# Substitutions in an antibody Fv against a gluconate 2-dehydrogenase subunit 3 family protein

The starting design is an antibody Fv that sits across neighboring helices, strands and a loop of a bacterial gluconate 2-dehydrogenase subunit 3 family protein. All structures and binding effects here, however plausible, are computed rather than measured.

Target sequence: MSAERGSTDQVDDLIELLAPFIDPIIERINVDEFTTVEFIDVMQQDPPTAAAYAEAVRRWHENNPEYAKLVIHGQVIPQLLRRSALVEWAGFAYGEHDPYAVPAWWRKTRST

Starting design: VH: QVQLQESGPGLVKPSETLSLTCTVSGFSLTSYHLHWVRQAPGKGLEWLGVISHRGKKKYNTPFTSRLTISVDTSKNQFSLKLSSVTAADTAVYYCARQDNEAFAHWGQGTLVTVSS VL: EIVLTQSPDFQSVTPKEKVTITCRASQSVFDHLHWYQQKPDQSPKLLIKHATTLESGIPSRFSGSGSGTDFTLTINSLEAEDAATYYCQQDRTGRATFGQGTKLEIK

Folding the sequences together gives this model.
């Protein structure tokens, strides 16, 4: 069974796991715009949110964490950010580097 | 209401530079990614390039040596220049605004014919 | 480069029929796939974003499904006004590509 299928139930499981952390992380970012990479960096700096990220990697593919990160960075976290009322998608972050996905800019909806 | 409108000459001679302008209204140029897309007669859509809301540019690979996209915020315009044109560059040219990854707003398109 | 291949290239259809158009990506685009309708001499019109989300103002007879590499646009009960060319488009890599188009004509 290939992890590349990105089945709805596997993605939904990771969405459910990470959803409680999304808005609190957005609130901790003290600027009007941030990239997906910056969001993930903040997630990994705080022990409870870093543990949730690690669990998401393990659940998707315990023996291939690099592929799991492709899915988490390219699909799961972007879907969660799209669903948040606190931000809007503001374009691809050309020139930013993430080995797993092209990051995007996210603009806070209440800062202005 | 968001509007985009292409303008420029309808006829360009081979080897010359095709130059088009997209005039926008109803939004700020510096808040959105702005794209050029073209469609040769009877063919599909071909993405040409983008200028980001932060001024970064990315061009489709076949066009990297010939294409320039630029912005003039004082005129609410962004522009396309395509150098060294041939008959293969004959197409309807569209400007488009990208909302949440998708091209939600398009200009009406302008036909450019490359002919002697 | 991510190549999108649509099927069929052309279909002659009868009003009220259910019509299905497919789009296959050469590698996974996750849910970063969008559908457009283009009528003759008009600019493209966004129908569906992120595989399944219907754009505001688009009739509910249009729907989208799929994820990864295999995507479907469905018109549940075709209307005469739906005669058009349909394109899928991906932007997972920040570099947009379009499918070759599927032309629907009314029989």
């Amino acid at each position: 069974m290939s992890a590349e299928r990105g089945s709805t139930d596997q993605v939904d499981d990771l969405i459910e796991l990470l959803a409680p952390f999304i808005d609190p992380i957005i609130e901790r970012i003290n600027v009007d715009e941030f990239t997906t990479v910056e969001f993930i960096d903040v997630m990994q700096q705080d022990p409870p949110t870093a543990a949730a990220y690690a669990e998401a990697v393990r659940r998707w593919h315990e023996n291939n964490p690099e592929y799991a990160k492709l899915v988490i960075h390219g699909q799961v976290i972007p879907q969660l950010l799209r669903r948040s009322a606190l931000v809007e998608w503001a374009g691809f972050a050309y020139g930013e580097h993430d080995p797993y996905a092209v990051p995007a800019w996210w603009r806070k909806t209440r800062s202005t | 209401q968001v509007q985009l409108q292409e303008s420029g000459p309808g006829l360009v001679k081979p080897s010359e530079t095709l130059s088009l302008t997209c005039t926008v209204s109803g939004f700020s140029l510096t808040s959105y990614h702005l794209h050029w897309v073209r469609q040769a007669p009877g063919k599909g859509l071909e993405w040409l390039g983008v200028i980001s809301h932060r001024g970064k540019k990315k061009y489709n690979t076949p066009f990297t040596s010939r294409l320039t996209i630029s912005v003039d915020t004082s005129k609410n315009q962004f522009s396309l220049k395509l150098s060294s044109v041939t008959a293969a560059d004959t197409a309807v040219y569209y400007c488009a605004r990208q909302d949440n990854e998708a091209f939600a707003h398009w200009g009406q398109g302008t036909l450019v014919t490359v002919s002697s | 480069e991510i190549v999108l291949t649509q099927s069929p290239d052309f279909q002659s259809v009868t009003p009220k029929e259910k019509v299905t158009i497919t789009c296959r990506a050469s590698q996974s685009v996750f849910d970063h796939l969008h559908w457009y309708q283009q009528k003759p001499d008009q600019s493209p019109k966004l129908l569906i974003k992120h595989a399944t989300t219907l754009e505001s103002g688009i009739p509910s007879r249009f729907s989208g499904s799929g994820s990864g590499t295999d995507f479907t646009l469905t018109i549940n009960s075709l209307e005469a006004e739906d005669a058009a060319t349909y394109y899928c488009q991906q932007d997972r890599t920040g570099r947009a590509t379009f499918g070759q188009g599927t032309k629907l004509e009314i029989k």

Numbering is sequential along each chain and follows no antibody scheme. The heavy chain covers target strand residues E33, W89, A90, G91, W105 and R107. The light chain lies against helical residues from L70 to R82, and both chains meet target loop residues F92 and Y94. Each variant is compared with the parent sequence, meaning the best design up to that point.

## Heavy-chain K to D at position 58

Predicted binding rises with K to D at heavy-chain position 58. This CDR-H2 residue rests against target Y94 before and after, while heavy-chain H53 loses its hydrogen bond and packing with target A90. The contacts do not explain the gain, though an acid may ease repulsion within this lysine-rich stretch of the heavy chain. D58 is carried forward.

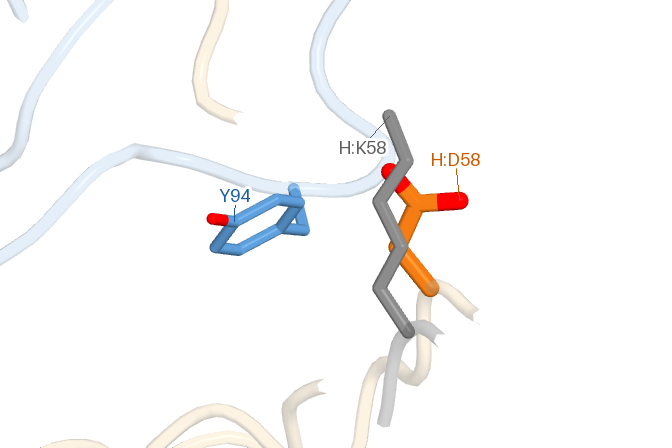
Heavy-chain K to D at position 58 beside target Y94, with the old side chain gray, the new one orange and the target blue. In every panel, a dashed line is a polar contact in that particular model; the text goes by what most predictions agree on, which may be fewer bonds.

## Heavy-chain H to V at position 33

The prediction for H to V at heavy-chain position 33 is poorer binding. In CDR-H1, histidine lies against target G91 and Y94 and hydrogen-bonds to the F92 backbone. Valine keeps only the G91 contact. Heavy-chain S52 and H53 gain contacts with target Y94 and A90 respectively, but these apparently cannot offset a branched, nonpolar group beside polar backbone. The parent sequence stands.

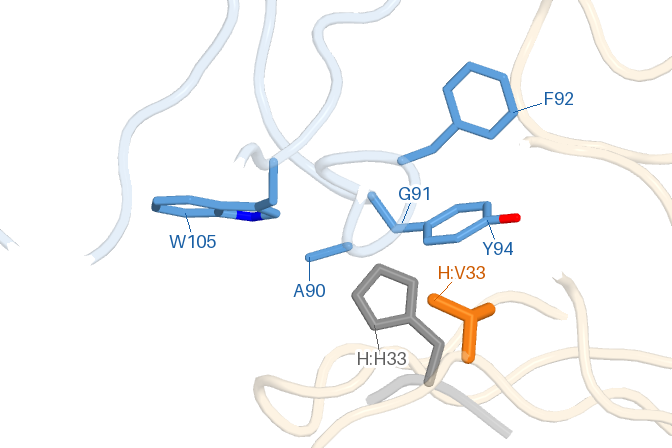
Heavy-chain H to V at position 33, with target A90, G91, F92, Y94 and W105.

## Light-chain T to R at position 93

Much weaker binding is computed for T to R at light-chain position 93. The CDR-L3 threonine only grazes target V102, and the arginine variant cannot be placed reliably on the target. A long, charged side chain may not fit here, but no contacts are available to confirm that. T93 stays.

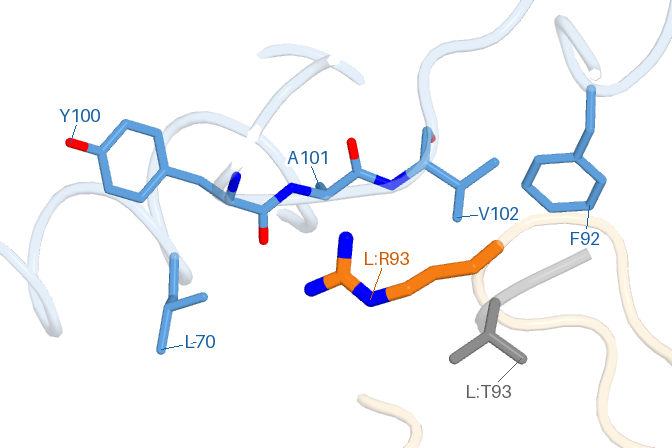
Light-chain T to R at position 93, laid onto the parent's pose near target L70, F92, Y100, A101 and V102.

## Heavy-chain Y to F at position 32

With Y to F at heavy-chain position 32, the modelled interaction keeps about the strength of the parent sequence. The CDR-H1 tyrosine brushes target E88 and R107, whereas phenylalanine makes no lasting contact. The hydroxyl therefore seems to contribute little. The substitution is not kept.

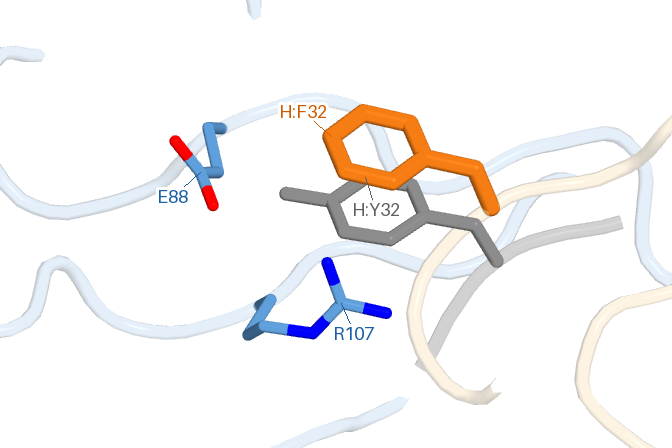
Heavy-chain Y to F at position 32, with target E88 and R107.

## Heavy-chain R to T at position 54

Given R to T at heavy-chain position 54, the binder's hold is expected to loosen sharply. The CDR-H2 arginine forms a salt bridge with target E33 and lies against W105. The variant has no dependable modelled position, plausibly because short, neutral threonine can neither pair with the charge nor reach the ring. R54 stays.

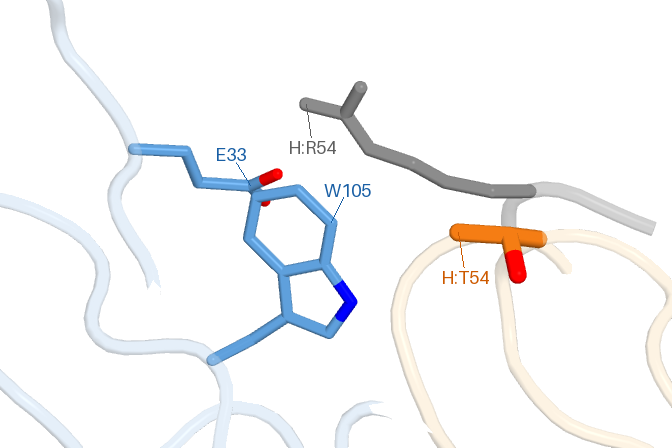
Heavy-chain R to T at position 54, with target E33 and W105.

## Heavy-chain S to R at position 31

In the modelled complex, the variant with S to R at heavy-chain position 31 binds more favorably than the parent sequence. This CDR-H1 residue keeps its backbone hydrogen bond to target R107, and arginine adds packing against R107 and a salt bridge with target E88. These additions appear to outweigh the cost of bringing a positive charge close to R107. R31 is carried forward.

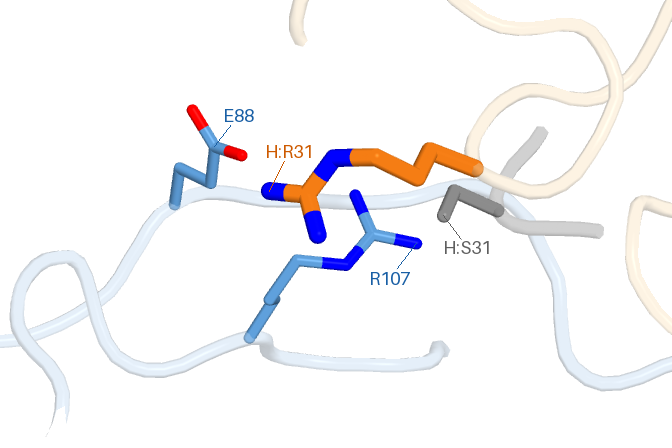
Heavy-chain S to R at position 31, with target E88 and R107.

## Light-chain F to Y at position 30

Predicted binding drops steeply with F to Y at light-chain position 30. The CDR-L1 phenylalanine covers target L70, V71, G74 and Q75, but tyrosine gives up L70 and V71. Light-chain H32 also loses its hydrogen bond to the target G74 backbone, and heavy-chain N100 its contact with target R82. This largely nonpolar patch probably cannot accommodate the hydroxyl without displacing the ring. F30 stays.

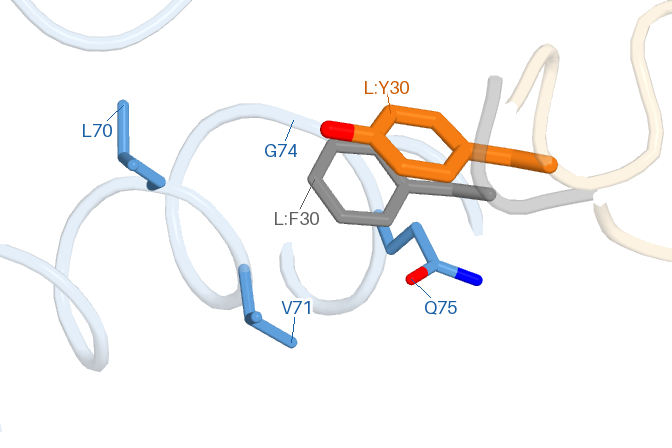
Light-chain F to Y at position 30, with target L70, V71, G74 and Q75.

## Light-chain D to P at position 91

The prediction for D to P at light-chain position 91 is far poorer binding. Aspartate sits against target F92, while the proline variant's placement is uncertain. Proline restricts the backbone and removes its amide hydrogen, so it may distort CDR-L3. The parent sequence is unchanged.

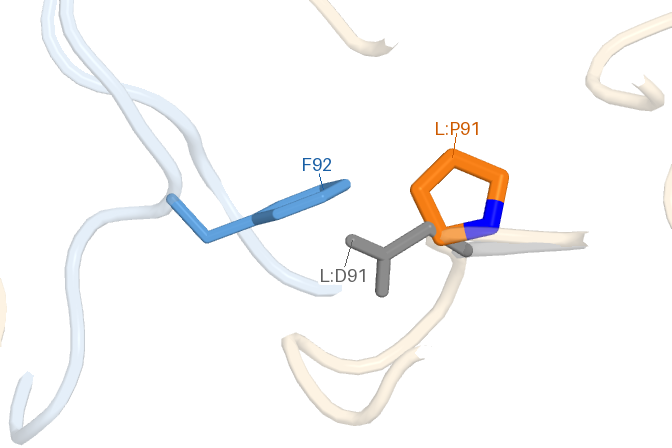
Light-chain D to P at position 91, laid onto the parent's pose beside target F92.

## Heavy-chain R to Y at position 31

Much weaker binding is computed for R to Y at heavy-chain position 31. Tyrosine preserves the backbone hydrogen bond and packing with target R107 but loses the salt bridge to E88. Heavy-chain N100 also comes away from target R82. Either loss may contribute in this parent sequence, which keeps R31.

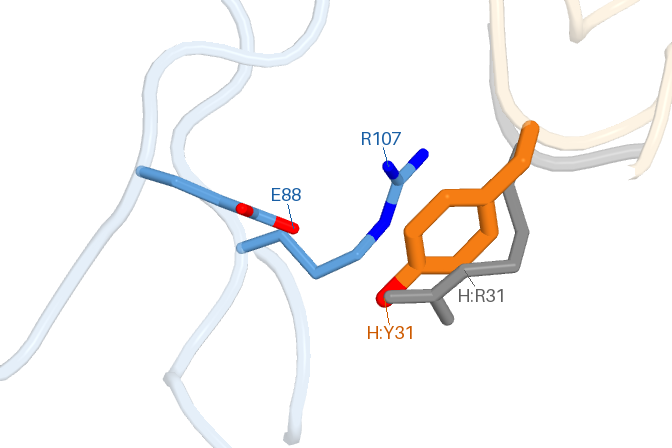
Heavy-chain R to Y at position 31, with target E88 and R107.

## Light-chain R to F at position 92

With R to F at light-chain position 92, the modelled interaction loses strength against the parent sequence. Both side chains only skim target F92 and V102 from CDR-L3, and phenylalanine also grazes G74. Heavy-chain H53 regains its hydrogen bond to the target A90 backbone but loses packing against target E33. These mixed shifts do not clearly explain the decline. R92 stays.

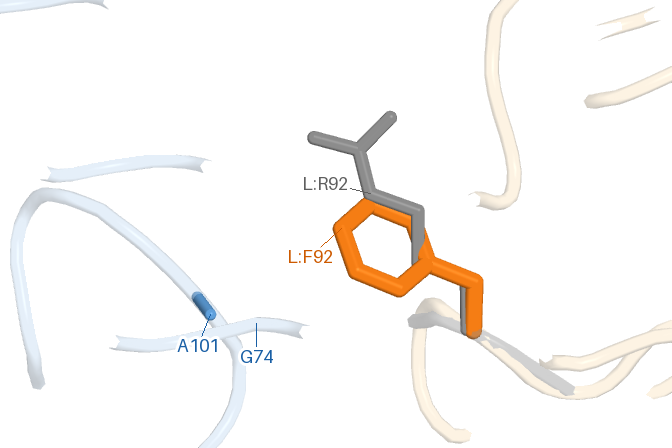
Light-chain R to F at position 92, with target G74 and A101.

## Heavy-chain H to S at position 33

Given H to S at heavy-chain position 33, the binder's hold is expected to tighten. Serine gives up histidine's packing against target G91 and Y94 and its hydrogen bond to the F92 backbone, merely brushing G91 and F92. Meanwhile, heavy-chain S52 settles against target Y94, and heavy-chain H53 gains packing and a hydrogen bond to the backbone of target A90.

A smaller residue may let CDR-H2 seat more closely. However, valine brings the same neighboring gains and fares worse, so serine's polarity or lack of branching probably matters too. S33 is carried forward.

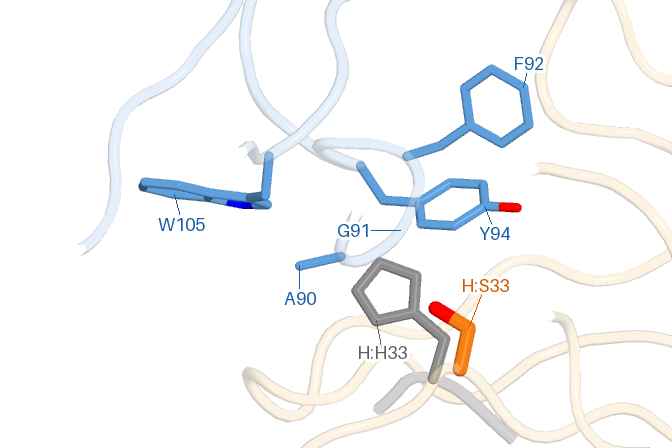
Heavy-chain H to S at position 33, with target A90, G91, F92, Y94 and W105.

## Heavy-chain R to Y at position 31, alongside S33

In the modelled complex, the variant with R to Y at heavy-chain position 31 now binds about as favorably as the parent sequence. Tyrosine again keeps the contacts with target R107 and loses the E88 salt bridge, but this time nothing is lost elsewhere. The parent differs from the earlier one only by heavy-chain S33, which suggests that serine makes the interface less dependent on that bridge. R31 is retained.

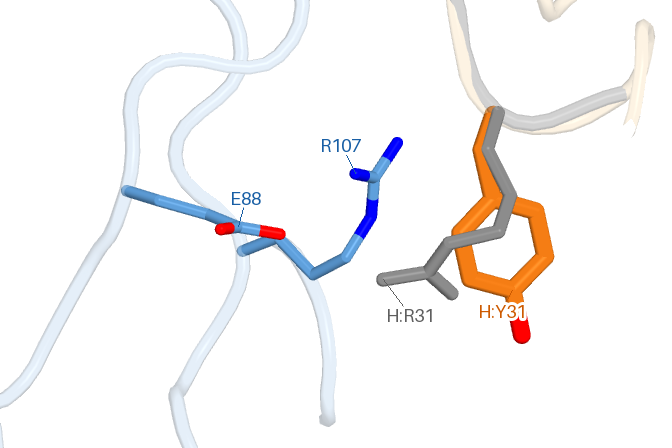
Heavy-chain R to Y at position 31, beside target E88 and R107.

## Heavy-chain H to V at position 53

Predicted binding drops with H to V at heavy-chain position 53. The CDR-H2 histidine hydrogen-bonds to target E33 and the A90 backbone while resting against A90 and W105. Valine retains only a faint touch on A90, so the site likely needs the reach and polar atoms of the ring. H53 stays.

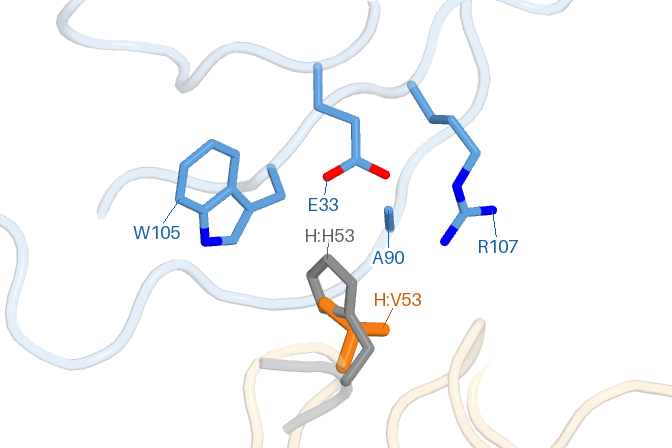
Heavy-chain H to V at position 53, with target E33, A90, W105 and R107.

## Light-chain G to R at position 94

The prediction for G to R at light-chain position 94 is far poorer binding. The CDR-L3 glycine hydrogen-bonds through its backbone to target Y94, and the variant yields no trustworthy arrangement of the complex. That close approach may leave no room for arginine, or may need a backbone shape that favors glycine. G94 stays.

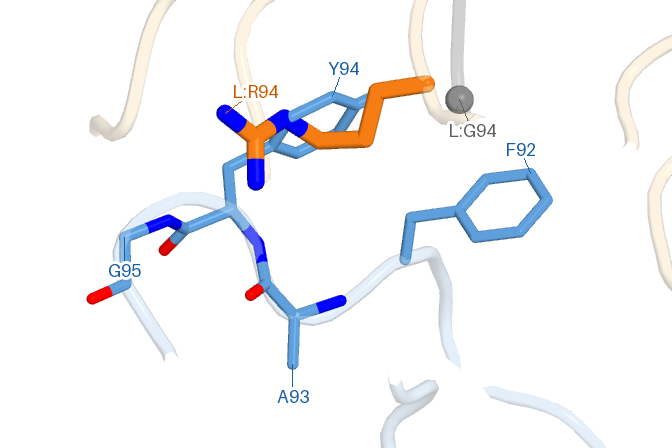
Light-chain G to R at position 94, laid onto the parent's pose near target F92, A93, Y94 and G95.

## Heavy-chain S to F at position 52

Much weaker binding is computed for S to F at heavy-chain position 52. Serine tucks against target Y94 from CDR-H2, whereas the phenylalanine variant cannot be positioned with confidence. Crowding is a likely cause, since a large ring replaces a small group already touching the target. S52 stays.

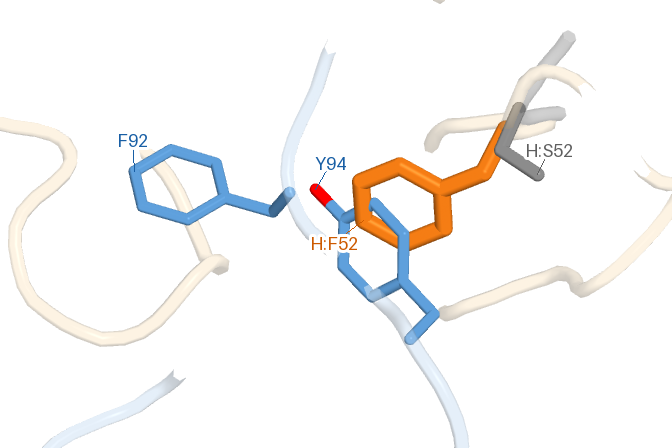
Heavy-chain S to F at position 52, laid onto the parent's pose near target F92 and Y94.

## Light-chain D to S at position 91

With D to S at light-chain position 91, the modelled interaction gains strength over the parent sequence. Both residues lie against target F92, so the contacts alone do not account for this. Neutral serine may be cheaper to shield from water beside an aromatic ring than aspartate, without constraining the backbone as proline does. S91 is carried forward.

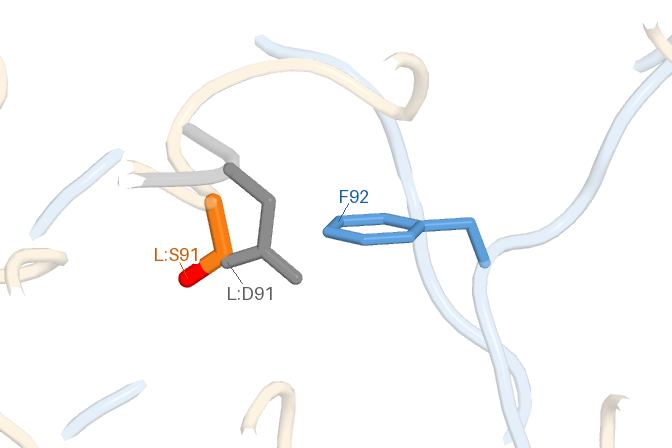
Light-chain D to S at position 91, with target F92.

## Light-chain H to D at position 50

Given H to D at light-chain position 50, the binder's hold is expected to loosen. This CDR-L2 residue stays against target R82 and even adds a salt bridge to it, leaving the loss unexplained by contacts. Light-chain D31 already pairs with R82, so another acid may bring more repulsion and burial cost than benefit. H50 stays.

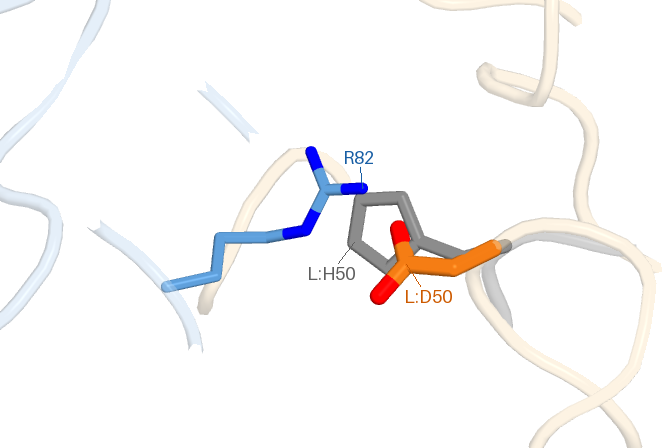
Light-chain H to D at position 50, with target R82.

## Heavy-chain R to K at position 54

In the modelled complex, the variant with R to K at heavy-chain position 54 binds about as favorably as the parent sequence. Lysine preserves both the salt bridge with target E33 and the packing against W105. Taken with the threonine result, this suggests that length and positive charge are what matter. R54 is retained.

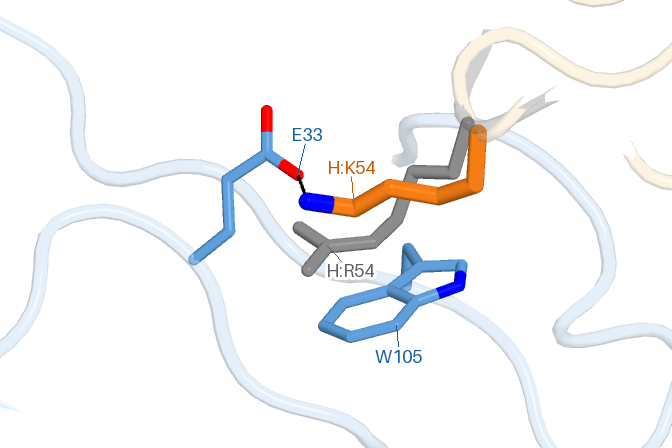
Heavy-chain R to K at position 54, with target E33 and W105.

## The final design and what the target favors

The best design overall combines heavy-chain S to R at position 31, H to S at position 33 and K to D at position 58 with light-chain D to S at position 91. It is predicted to bind far better than the starting design, and its interface is modelled with confidence.

Final design: VH: QVQLQESGPGLVKPSETLSLTCTVSGFSLTRYSLHWVRQAPGKGLEWLGVISHRGKKDYNTPFTSRLTISVDTSKNQFSLKLSSVTAADTAVYYCARQDNEAFAHWGQGTLVTVSS VL: EIVLTQSPDFQSVTPKEKVTITCRASQSVFDHLHWYQQKPDQSPKLLIKHATTLESGIPSRFSGSGSGTDFTLTINSLEAEDAATYYCQQSRTGRATFGQGTKLEIK

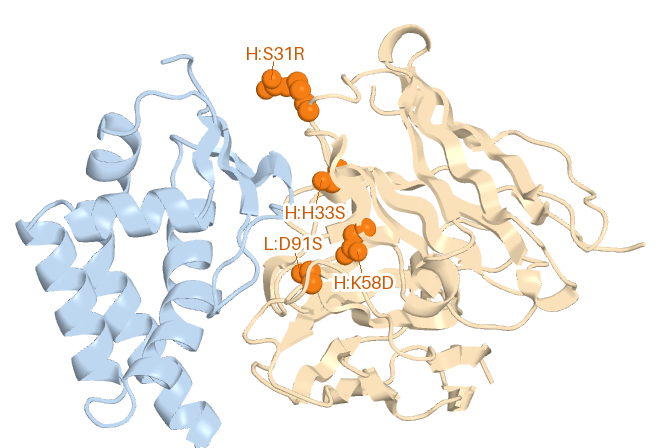
The whole final complex, with the target pale blue, the binder pale orange and side chains that differ from the start as orange spheres.

Along the target's strands, the predictions favor a long, positive side chain at heavy-chain position 54 and histidine at 53, both facing target E33 and W105. Arginine at heavy-chain position 31 suits target E88 and R107, although tyrosine does about as well once heavy-chain S33 is present.

Around target F92 and Y94, they favor small, neutral residues: serine at heavy-chain positions 33 and 52 and light-chain position 91, and glycine at light-chain position 94. Nearby, aspartate is preferred to lysine at heavy-chain position 58.

On the helices, they favor light-chain F30 against target L70 and V71, and light-chain H50 against target R82. In the final model, light-chain D31 and heavy-chain E101 form salt bridges with R82, and heavy-chain Q98 and E101 cover target W89, but no variant tests these positions.

The predictions argue against bulk at heavy-chain position 52, valine at 33 or 53, and a short, neutral residue at 54. In the light chain, they disfavor a ring hydroxyl at position 30, an added acid at 50, proline at 91, phenylalanine at 92, and arginine at 93 or 94.